The starting design is an antibody Fv that sits against a largely helical face of a DUF2087 domain-containing protein from Shouchella.

Target: MKIGQLEKENIIRHFIGKDGRLKTIPAKFKKKLILLEHMLTGLEENIVYEEREINAHIQSFHDDFATIRRAWVETGFMERKEGRYTLVSPAKRPAFFNETN

Starting design: VH: QVQLQQSGPRLVRPSQTLSLTCAISGDSVSALFVSWSWIRQSPSRGLEWLGRTYFRSSWSNDYAVSVKSRITVNPDTSRNQFTLQLNSVTPEDTALYYCARATSDVSGEGGHGFDYWGQGTLVTVSS VL: QSALTQPASVSGSPGQSITISCTGTSSDVSKYSYWNWYQQHPDKAPKVLLYEAKKRASGVSSRFSGSKSGNTASLTISGLQAEDQADYHCSSLLDDDQYVFGGGTKLTVL

Predicted structure:
């Protein structure tokens, strides 16, 4: 599946309000992945996060943090081990998209 | 069509390790958006989820709190199967054991329900 | 003690409707998500009926329907038939990613 940067920006603009919050979780997988990736903004590689820290980060975007947190694990954006979370580097994530520059 | 075929011993002595195998056909143990669980059933406790394994960026496990100190669930990609090991068993571990597949709702299906089950293995823990 | 409470048994006559409840033992309704229902005939593995409280699995009759309110999910079987005689289980995925099941309900068709 291929996606361009302009398409990503258009999808983000559609689902993210002026306050930076997600209005609703998209039903379509492509759009869902784009927004899940967007909400990783501010998380860093090589940091081990406690669950409550991840929940607080998600709450800046959306109230239903358990759904988003679970989806990050299911899509391979984050790994969970014994209640702790690490960001998966882009090279190690499942390849759902081919991006073009 | 997905099928799950279980194998393993039916009698285990107290303090030993219960080991069961679940062979998968029609899907891959490393498939995205699925997870592979062990669930047991007894008259006194009903259905009880024990743990799961799944692959996303790497292999991961989740275990039920009640058995976390004694359980291991391992994938075997070369044989397309996954195993249960439950250490230090007691008669309270006597149950009908199932393997099962669940699908994530992130792909638009499944809702984290168990859509395919093995045939069940009745394991008795007795001296 | 099961984390989800179901009645131990229910009964109904052919053609009637019955409802089976499944209630979380915690008053925190946000703890429970992804309510699922299973049918289990004797000597068979469970078969998923409903996902997410309401969504019927493929091939499941429209006589099976579900609802959710607060920490309680309900399964309704309308037009009861002899083959509906089975055990019925509910499950939920908790906010800490633990799966929990109810104790099960034995349905007798009279």
């Amino acid at each position: 599946m291929k996606i361009g940067q302009l398409e990503k920006e258009n999808i983000i603009r559609h689902f993210i309000g002026k306050d930076g919050r997600l209005k609703t979780i998209p039903a379509k997988f492509k759009k869902k992945l784009i927004l899940l990736e967007h909400m990783l903004t501010g998380l860093e590689e090589n940091i081990v996060y406690e669950e409550r820290e991840i929940n607080a980060h998600i709450q800046s975007f959306h109230d239903d943090f358990a759904t988003i947190r679970r989806a990050w694990v299911e899509t391979g954006f984050m790994e969970r081990k014994e209640g702790r979370y690490t960001l998966v580097s882009p090279a190690k994530r499942p390849a759902f998209f081919n991006e073009t520059n | 069509q997905v099928q799950l075929q279980q194998s393993g011993p039916r009698l285990v002595r107290p303090s030993q390790t219960l080991s069961l195998t679940c062979a998968i056909s029609g899907d891959s143990v490393s498939a995205l958006f699925v997870s592979w669980s062990w669930i047991r059933q007894s008259p006194s406790r009903g259905l009880e989820w024990l743990g799961r394994t799944y692959f996303r960026s790497s292999w991961s496990n989740d275990y039920a709190v009640s058995v976390k100190s004694r359980i291991t669930v391992n994938p075997d990609t070369s044989r397309n199967q996954f195993t249960l090991q439950l250490n230090s068993v007691t008669p309270e571990d006597t149950a009908l054991y199932y393997c099962a597949r669940a699908t994530s709702d992130v792909s638009g299906e499944g809702g984290h329900g168990f859509d395919y089950w093995g045939q069940g293995t009745l394991v008795t823990v007795s001296s | 003690q099961s984390a989800l409470t179901q009645p131990a048994s229910v009964s109904g006559s052919p053609g009637q409707s019955i409802t089976i409840s499944c209630t979380g033992t915690s008053s925190d309704v946000s703890k429970y998500s992804y309510w699922n229902w299973y049918q289990q005939h004797p000597d068979k593995a469970p078969k998923v009926l409903l996902y997410e409280a309401k969504k019927r699995a493929s091939g499941v009759s429209s006589r099976f329907s579900g609802s959710k309110s607060g920490n309680t999910a309900s399964l309704t079987i309308s037009g009861l038939q002899a083959e509906d005689q089975a055990d019925y289980h509910c499950s939920s995925l908790l906010d800490d990613d633990q799966y929990v099941f109810g104790g099960g309900t034995k349905l007798t068709v009279l």

All structures and binding effects here are a prediction model's presumably sensible estimates, not measurements. Numbering is sequential along each chain. Binder residues are marked HC (heavy chain) or LC (light chain), and unmarked residues belong to the target.

HC Leu32 and HC Phe33 cover a patch formed by Phe29, Thr75, Pro94 and Phe96, while HC Val106 rests against Ala71, Glu74 and Thr75. HC Arg56 forms a salt bridge with Glu74, HC Ser57 and HC Ser58 hydrogen-bond to Glu79, and the light chain gathers around Arg69, Arg70 and Arg80.

Round 1 tries HC F33K, which is predicted to bind more weakly. Lysine keeps the contact with Phe96 but gives up Phe29 and Thr75. A charged tip probably suits this largely nonpolar patch poorly.

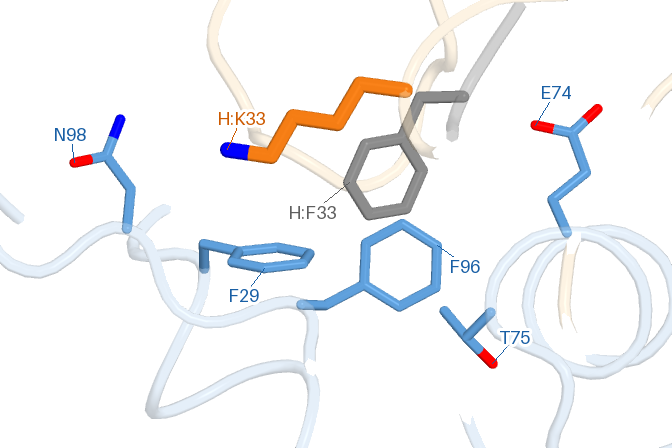
HC F33K near Phe29, Thr75 and Phe96, with the old side chain gray, the new one orange and target residues blue. The close-ups each come from a single predicted structure, whose polar contacts are dashed; a bond that most other predictions lack is treated as absent in the text.

Round 2 pairs HC V106Q with LC L93Y, and predicted binding is far weaker. HC Val106 had supplied packing and a backbone hydrogen bond to Lys32, and LC Leu93 had leaned on Arg70. No reliable pose emerges to show which mutation does the damage.

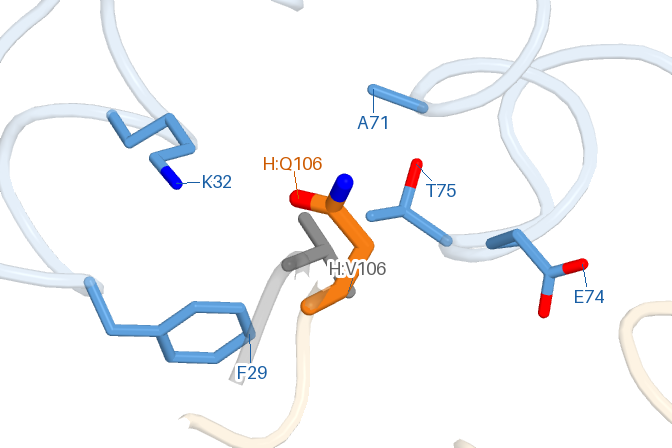
HC V106Q with Lys32, Ala71, Glu74 and Thr75.

In round 3, HC S58H, HC S107L and HC H112D together are predicted to bind more weakly. HC Leu107 gains Ile25, Lys32, Ile68 and Ala71, where serine only grazed Phe29. However, HC His58 turns to Lys92, the hydrogen bonds to Glu79 disappear, and HC Asp112 lets go of Arg70 and Glu74. The losses may outweigh the new packing.

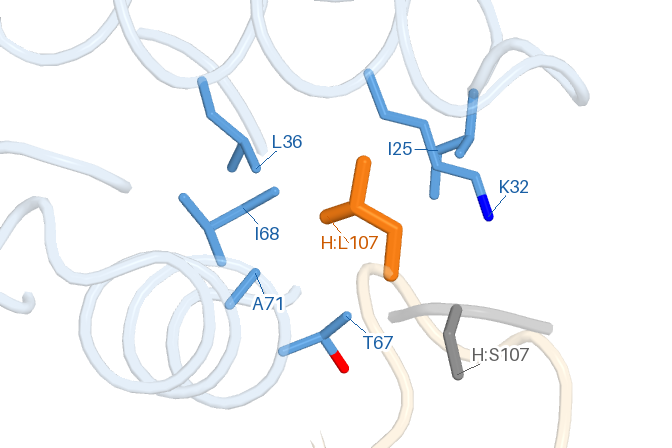
HC S107L among Ile25, Lys32, Ile68 and Ala71, with the old binder overlaid on the new pose.

Round 4 isolates HC H112D, and predicted binding is about unchanged. Histidine's packing against Arg70 and Glu74 again vanishes, so it seems to contribute little. The starting design remains the current lead.

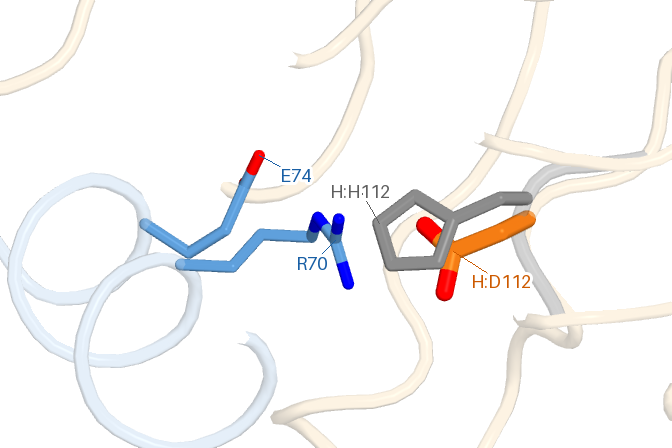
HC H112D beside Arg70 and Glu74.

Round 5 combines HC S57W and LC S33Y, a pair predicted to bind far more weakly. HC Ser57 had bonded to Glu79 and touched Val88, while LC Ser33 only brushed Arg70. Large rings may not fit, but there is no dependable pose to confirm this.

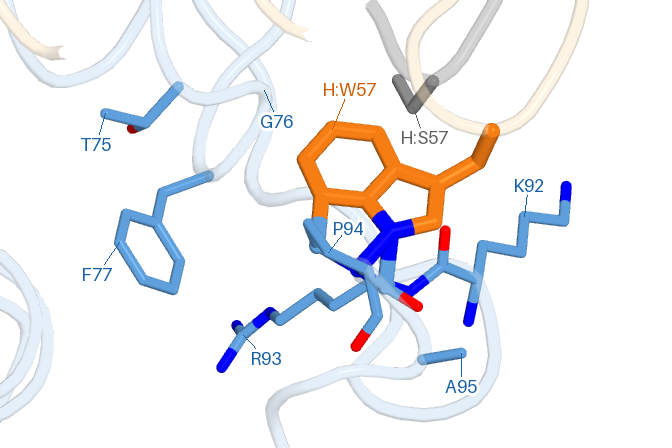
HC S57W near Gly76, Phe77, Lys92 and Pro94.

With HC S58G in round 6, expected binding holds about level. Glycine loses the hydrogen bond to Glu79, which suggests that this particular bond is dispensable.

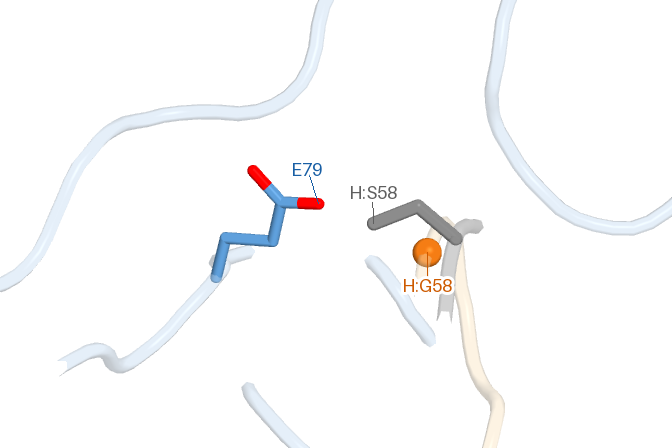
HC S58G beside Glu79.

Round 7 brings HC F33Y, HC S104R and LC L93Q, and the variant is predicted to bind far more weakly. The original residues lay against the Phe29 patch, Glu74 and Arg70, respectively. The complex cannot be placed with confidence, leaving the cause unresolved.

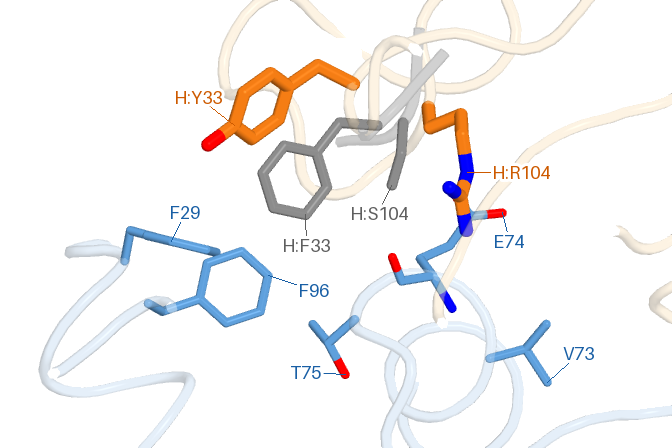
HC F33Y and HC S104R near Phe29, Glu74 and Phe96, with the variant overlaid on the earlier pose.

Round 8 tests HC S104T, HC D105G and LC Y34H, which weaken predicted binding. HC Thr104 still touches Glu74, the HC Gly105 backbone bonds to Lys32, and LC His34 swaps packing on Arg70 for a hydrogen bond. These contacts do not readily explain the decline, though glycine may loosen the loop.

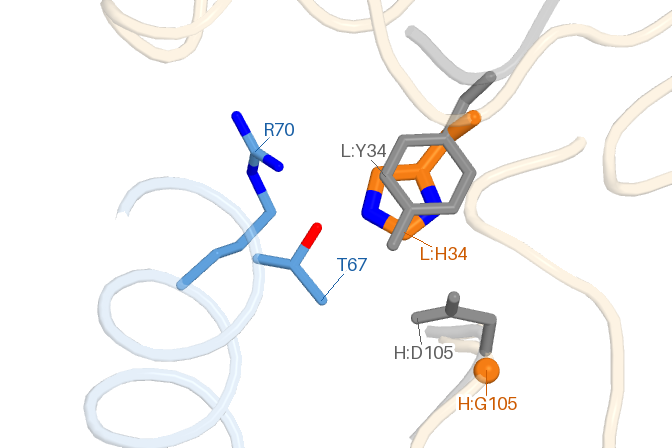
LC Y34H and HC D105G with Thr67 and Arg70.

The round 9 variant, HC F33Y with HC S107W, is predicted to bind more weakly. Tryptophan reaches a broad hydrophobic surface including Leu22, Ile25, Leu35, Met39 and Ile68, while tyrosine keeps Phe29 and Phe96 but loses Thr75. Either the bulk or the added hydroxyl could be costly, so more contact need not mean a better fit.

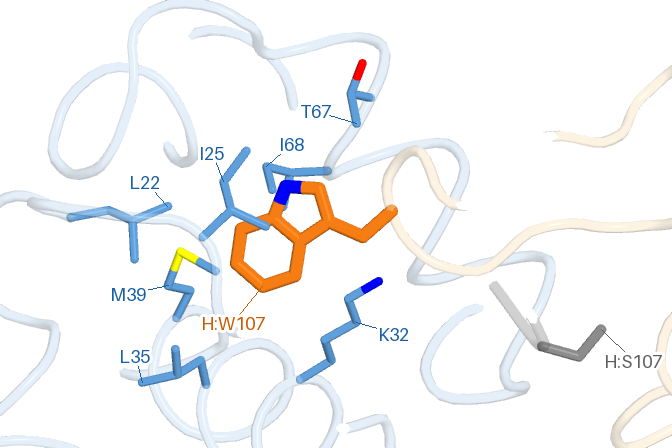
HC S107W among Leu22, Ile25, Leu35, Met39 and Ile68, with the old binder overlaid on the new pose.

Round 10 makes HC L32W, HC S60Q and HC V106D, and modelled binding is far weaker. Tryptophan adds Thr75 and glutamine adds Val73, but aspartate loses valine's packing and its backbone bond to Lys32. Placing a charge at that packed site is a plausible cause, though it is not tested alone.

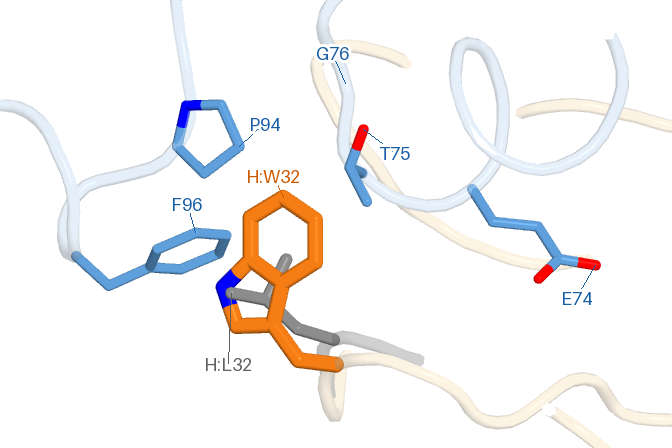
HC L32W near Thr75, Pro94 and Phe96.

Round 11 pairs LC Y34W with LC L94Y, and the variant is predicted to bind more tightly. Tryptophan lies against Arg70 as tyrosine did, while LC Tyr94 loses the backbone bond to that residue. Elsewhere, HC Ser104 gains a hydrogen bond to Glu74 and LC Asp95 a backbone bond to Arg80, although HC Asp62 loses its Arg80 salt bridge. The benefit may therefore be indirect. Both mutations enter the current lead.

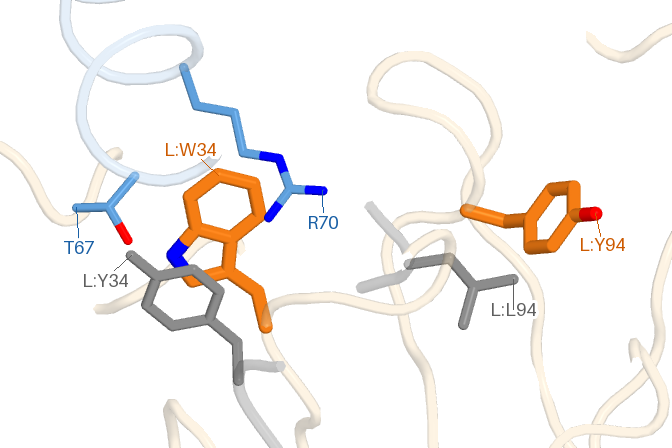
LC Y34W and LC L94Y with Thr67 and Arg70.

LC S30G, in round 12, leaves predicted binding essentially the same. Serine only skimmed Arg70 and glycine makes no lasting contact, so little changes at the interface. The current lead stands.

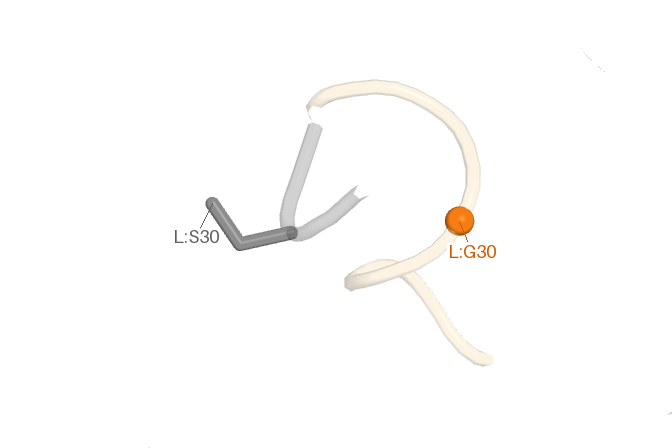
LC S30G, with the old binder overlaid on the new pose and no target residue close enough to draw.

Round 13 tries HC L32M, HC F33W and the reversion LC W34Y, with about the same predicted binding. Methionine adds Thr75, tryptophan covers Phe29, Thr75 and Phe96, and tyrosine still meets Arg70. The patch appears to tolerate other hydrophobic side chains, but none of these mutations is kept.

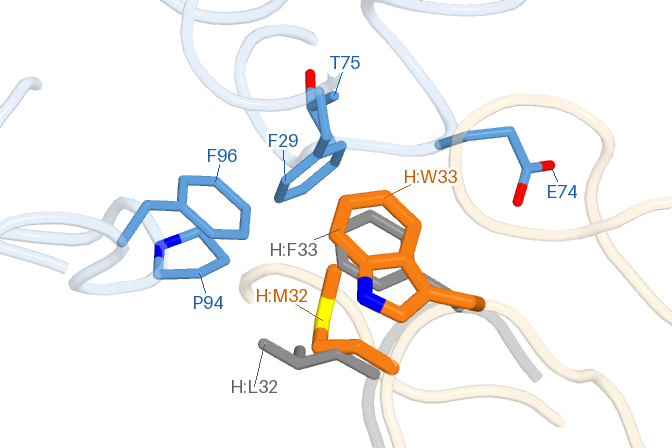
HC F33W and HC L32M near Phe29, Thr75, Pro94 and Phe96.

In round 14, HC S104G is predicted to bind more weakly. Glycine gives up serine's hydrogen bond and packing with Glu74, and HC Asp105 now sits near that like charge. Both effects probably count against it.

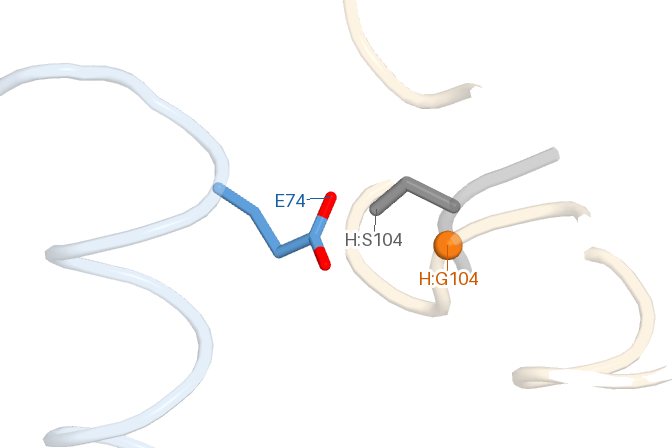
HC S104G beside Glu74.

Round 15 combines HC R56Y, HC S104N and LC S33W, and predicted binding is far weaker. Both HC mutations replace partners of Glu74, and tyrosine cannot reproduce arginine's salt bridge. That is a likely cost, but with no trustworthy pose, the added LC bulk near Arg70 cannot be excluded.

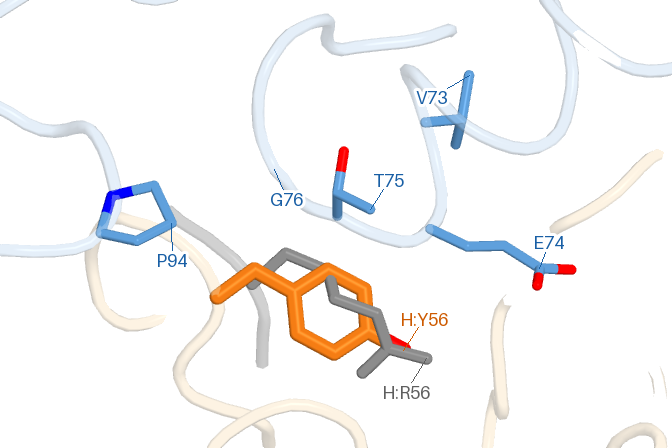
HC R56Y near Val73, Glu74 and Thr75.

Round 16 tests HC S107L alone, and it is predicted to bind more tightly. Where serine hardly reached the target, leucine nestles against Ile25, Lys32, Leu36, Thr67 and Ala71 and adds a backbone bond to Lys32. Filling this pocket apparently outweighs some packing lost by HC Phe33 and HC Val106, and the mutation joins the current lead. This casts suspicion on HC S58H in round 3, although the background differs.

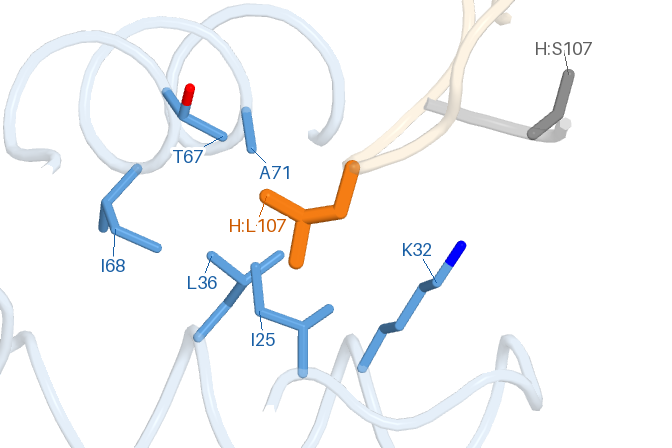
HC S107L among Ile25, Lys32, Leu36, Thr67 and Ala71, with the old binder overlaid on the new pose.

Round 17 makes HC F33L, HC H112Y and LC W34Y, which together tighten predicted binding. Leucine retains Phe29 and Phe96. HC Tyr112 packs against and hydrogen-bonds to Glu74, which histidine scarcely reached. LC Tyr34 does the same with Arg70, where tryptophan no longer held a steady contact. The new hydrogen bonds plausibly help, but no mutation is isolated, and all three are kept.

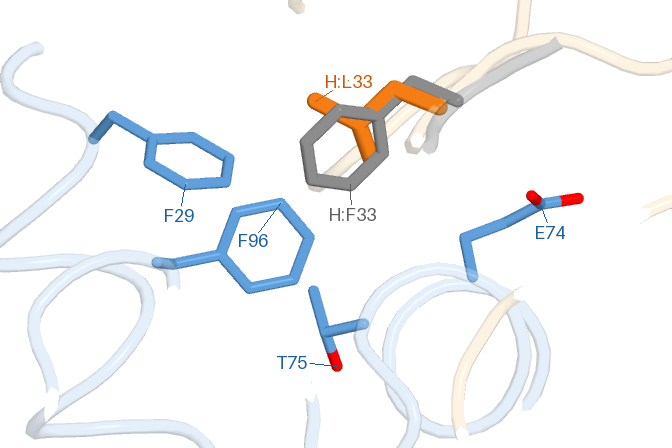
HC F33L near Phe29, Thr75 and Phe96.

The round 17 design is the best overall and is predicted to bind far more tightly than the start, with a confidently modelled interface. It carries HC F33L, HC S107L, HC H112Y and LC L94Y.

Final design: VH: QVQLQQSGPRLVRPSQTLSLTCAISGDSVSALLVSWSWIRQSPSRGLEWLGRTYFRSSWSNDYAVSVKSRITVNPDTSRNQFTLQLNSVTPEDTALYYCARATSDVLGEGGYGFDYWGQGTLVTVSS VL: QSALTQPASVSGSPGQSITISCTGTSSDVSKYSYWNWYQQHPDKAPKVLLYEAKKRASGVSSRFSGSKSGNTASLTISGLQAEDQADYHCSSLYDDDQYVFGGGTKLTVL

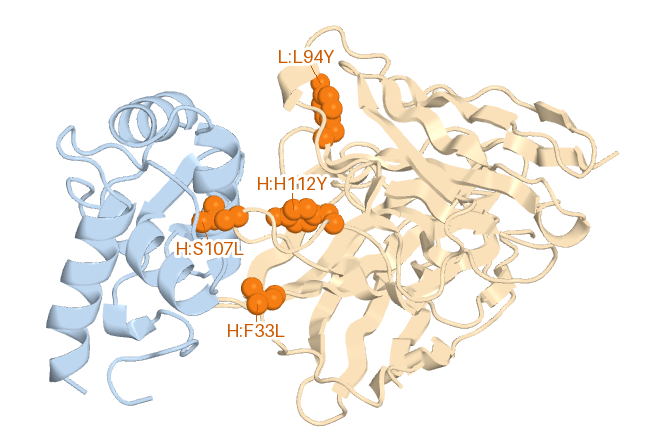
The whole final complex, with the target pale blue, the binder pale orange and side chains that differ from the start as orange spheres.

Against this target, the predictions favor hydrophobic side chains at HC 32 and HC 33 over Phe29, Pro94 and Phe96, valine at HC 106, and leucine at HC 107 in the pocket by Ile25, Leu36 and Ile68. They favor surrounding Glu74 with a positive charge and hydroxyls, supplied by HC Arg56, HC Ser104 and HC Tyr112, while HC Ser57 bonds to Glu79. The target's basic residues take acidic or aromatic partners: HC Glu109 for Lys32, LC Asp96 for Arg69 and Arg70, LC Tyr34 for Arg70, and LC Asp97 for Arg80.

The predictions disfavor lysine at HC 33 and glycine at HC 104. On the less certain evidence of combined mutations, they also argue against polar or charged residues at HC 106, tryptophan at HC 57 or HC 107, and replacing HC Arg56 or LC Leu93.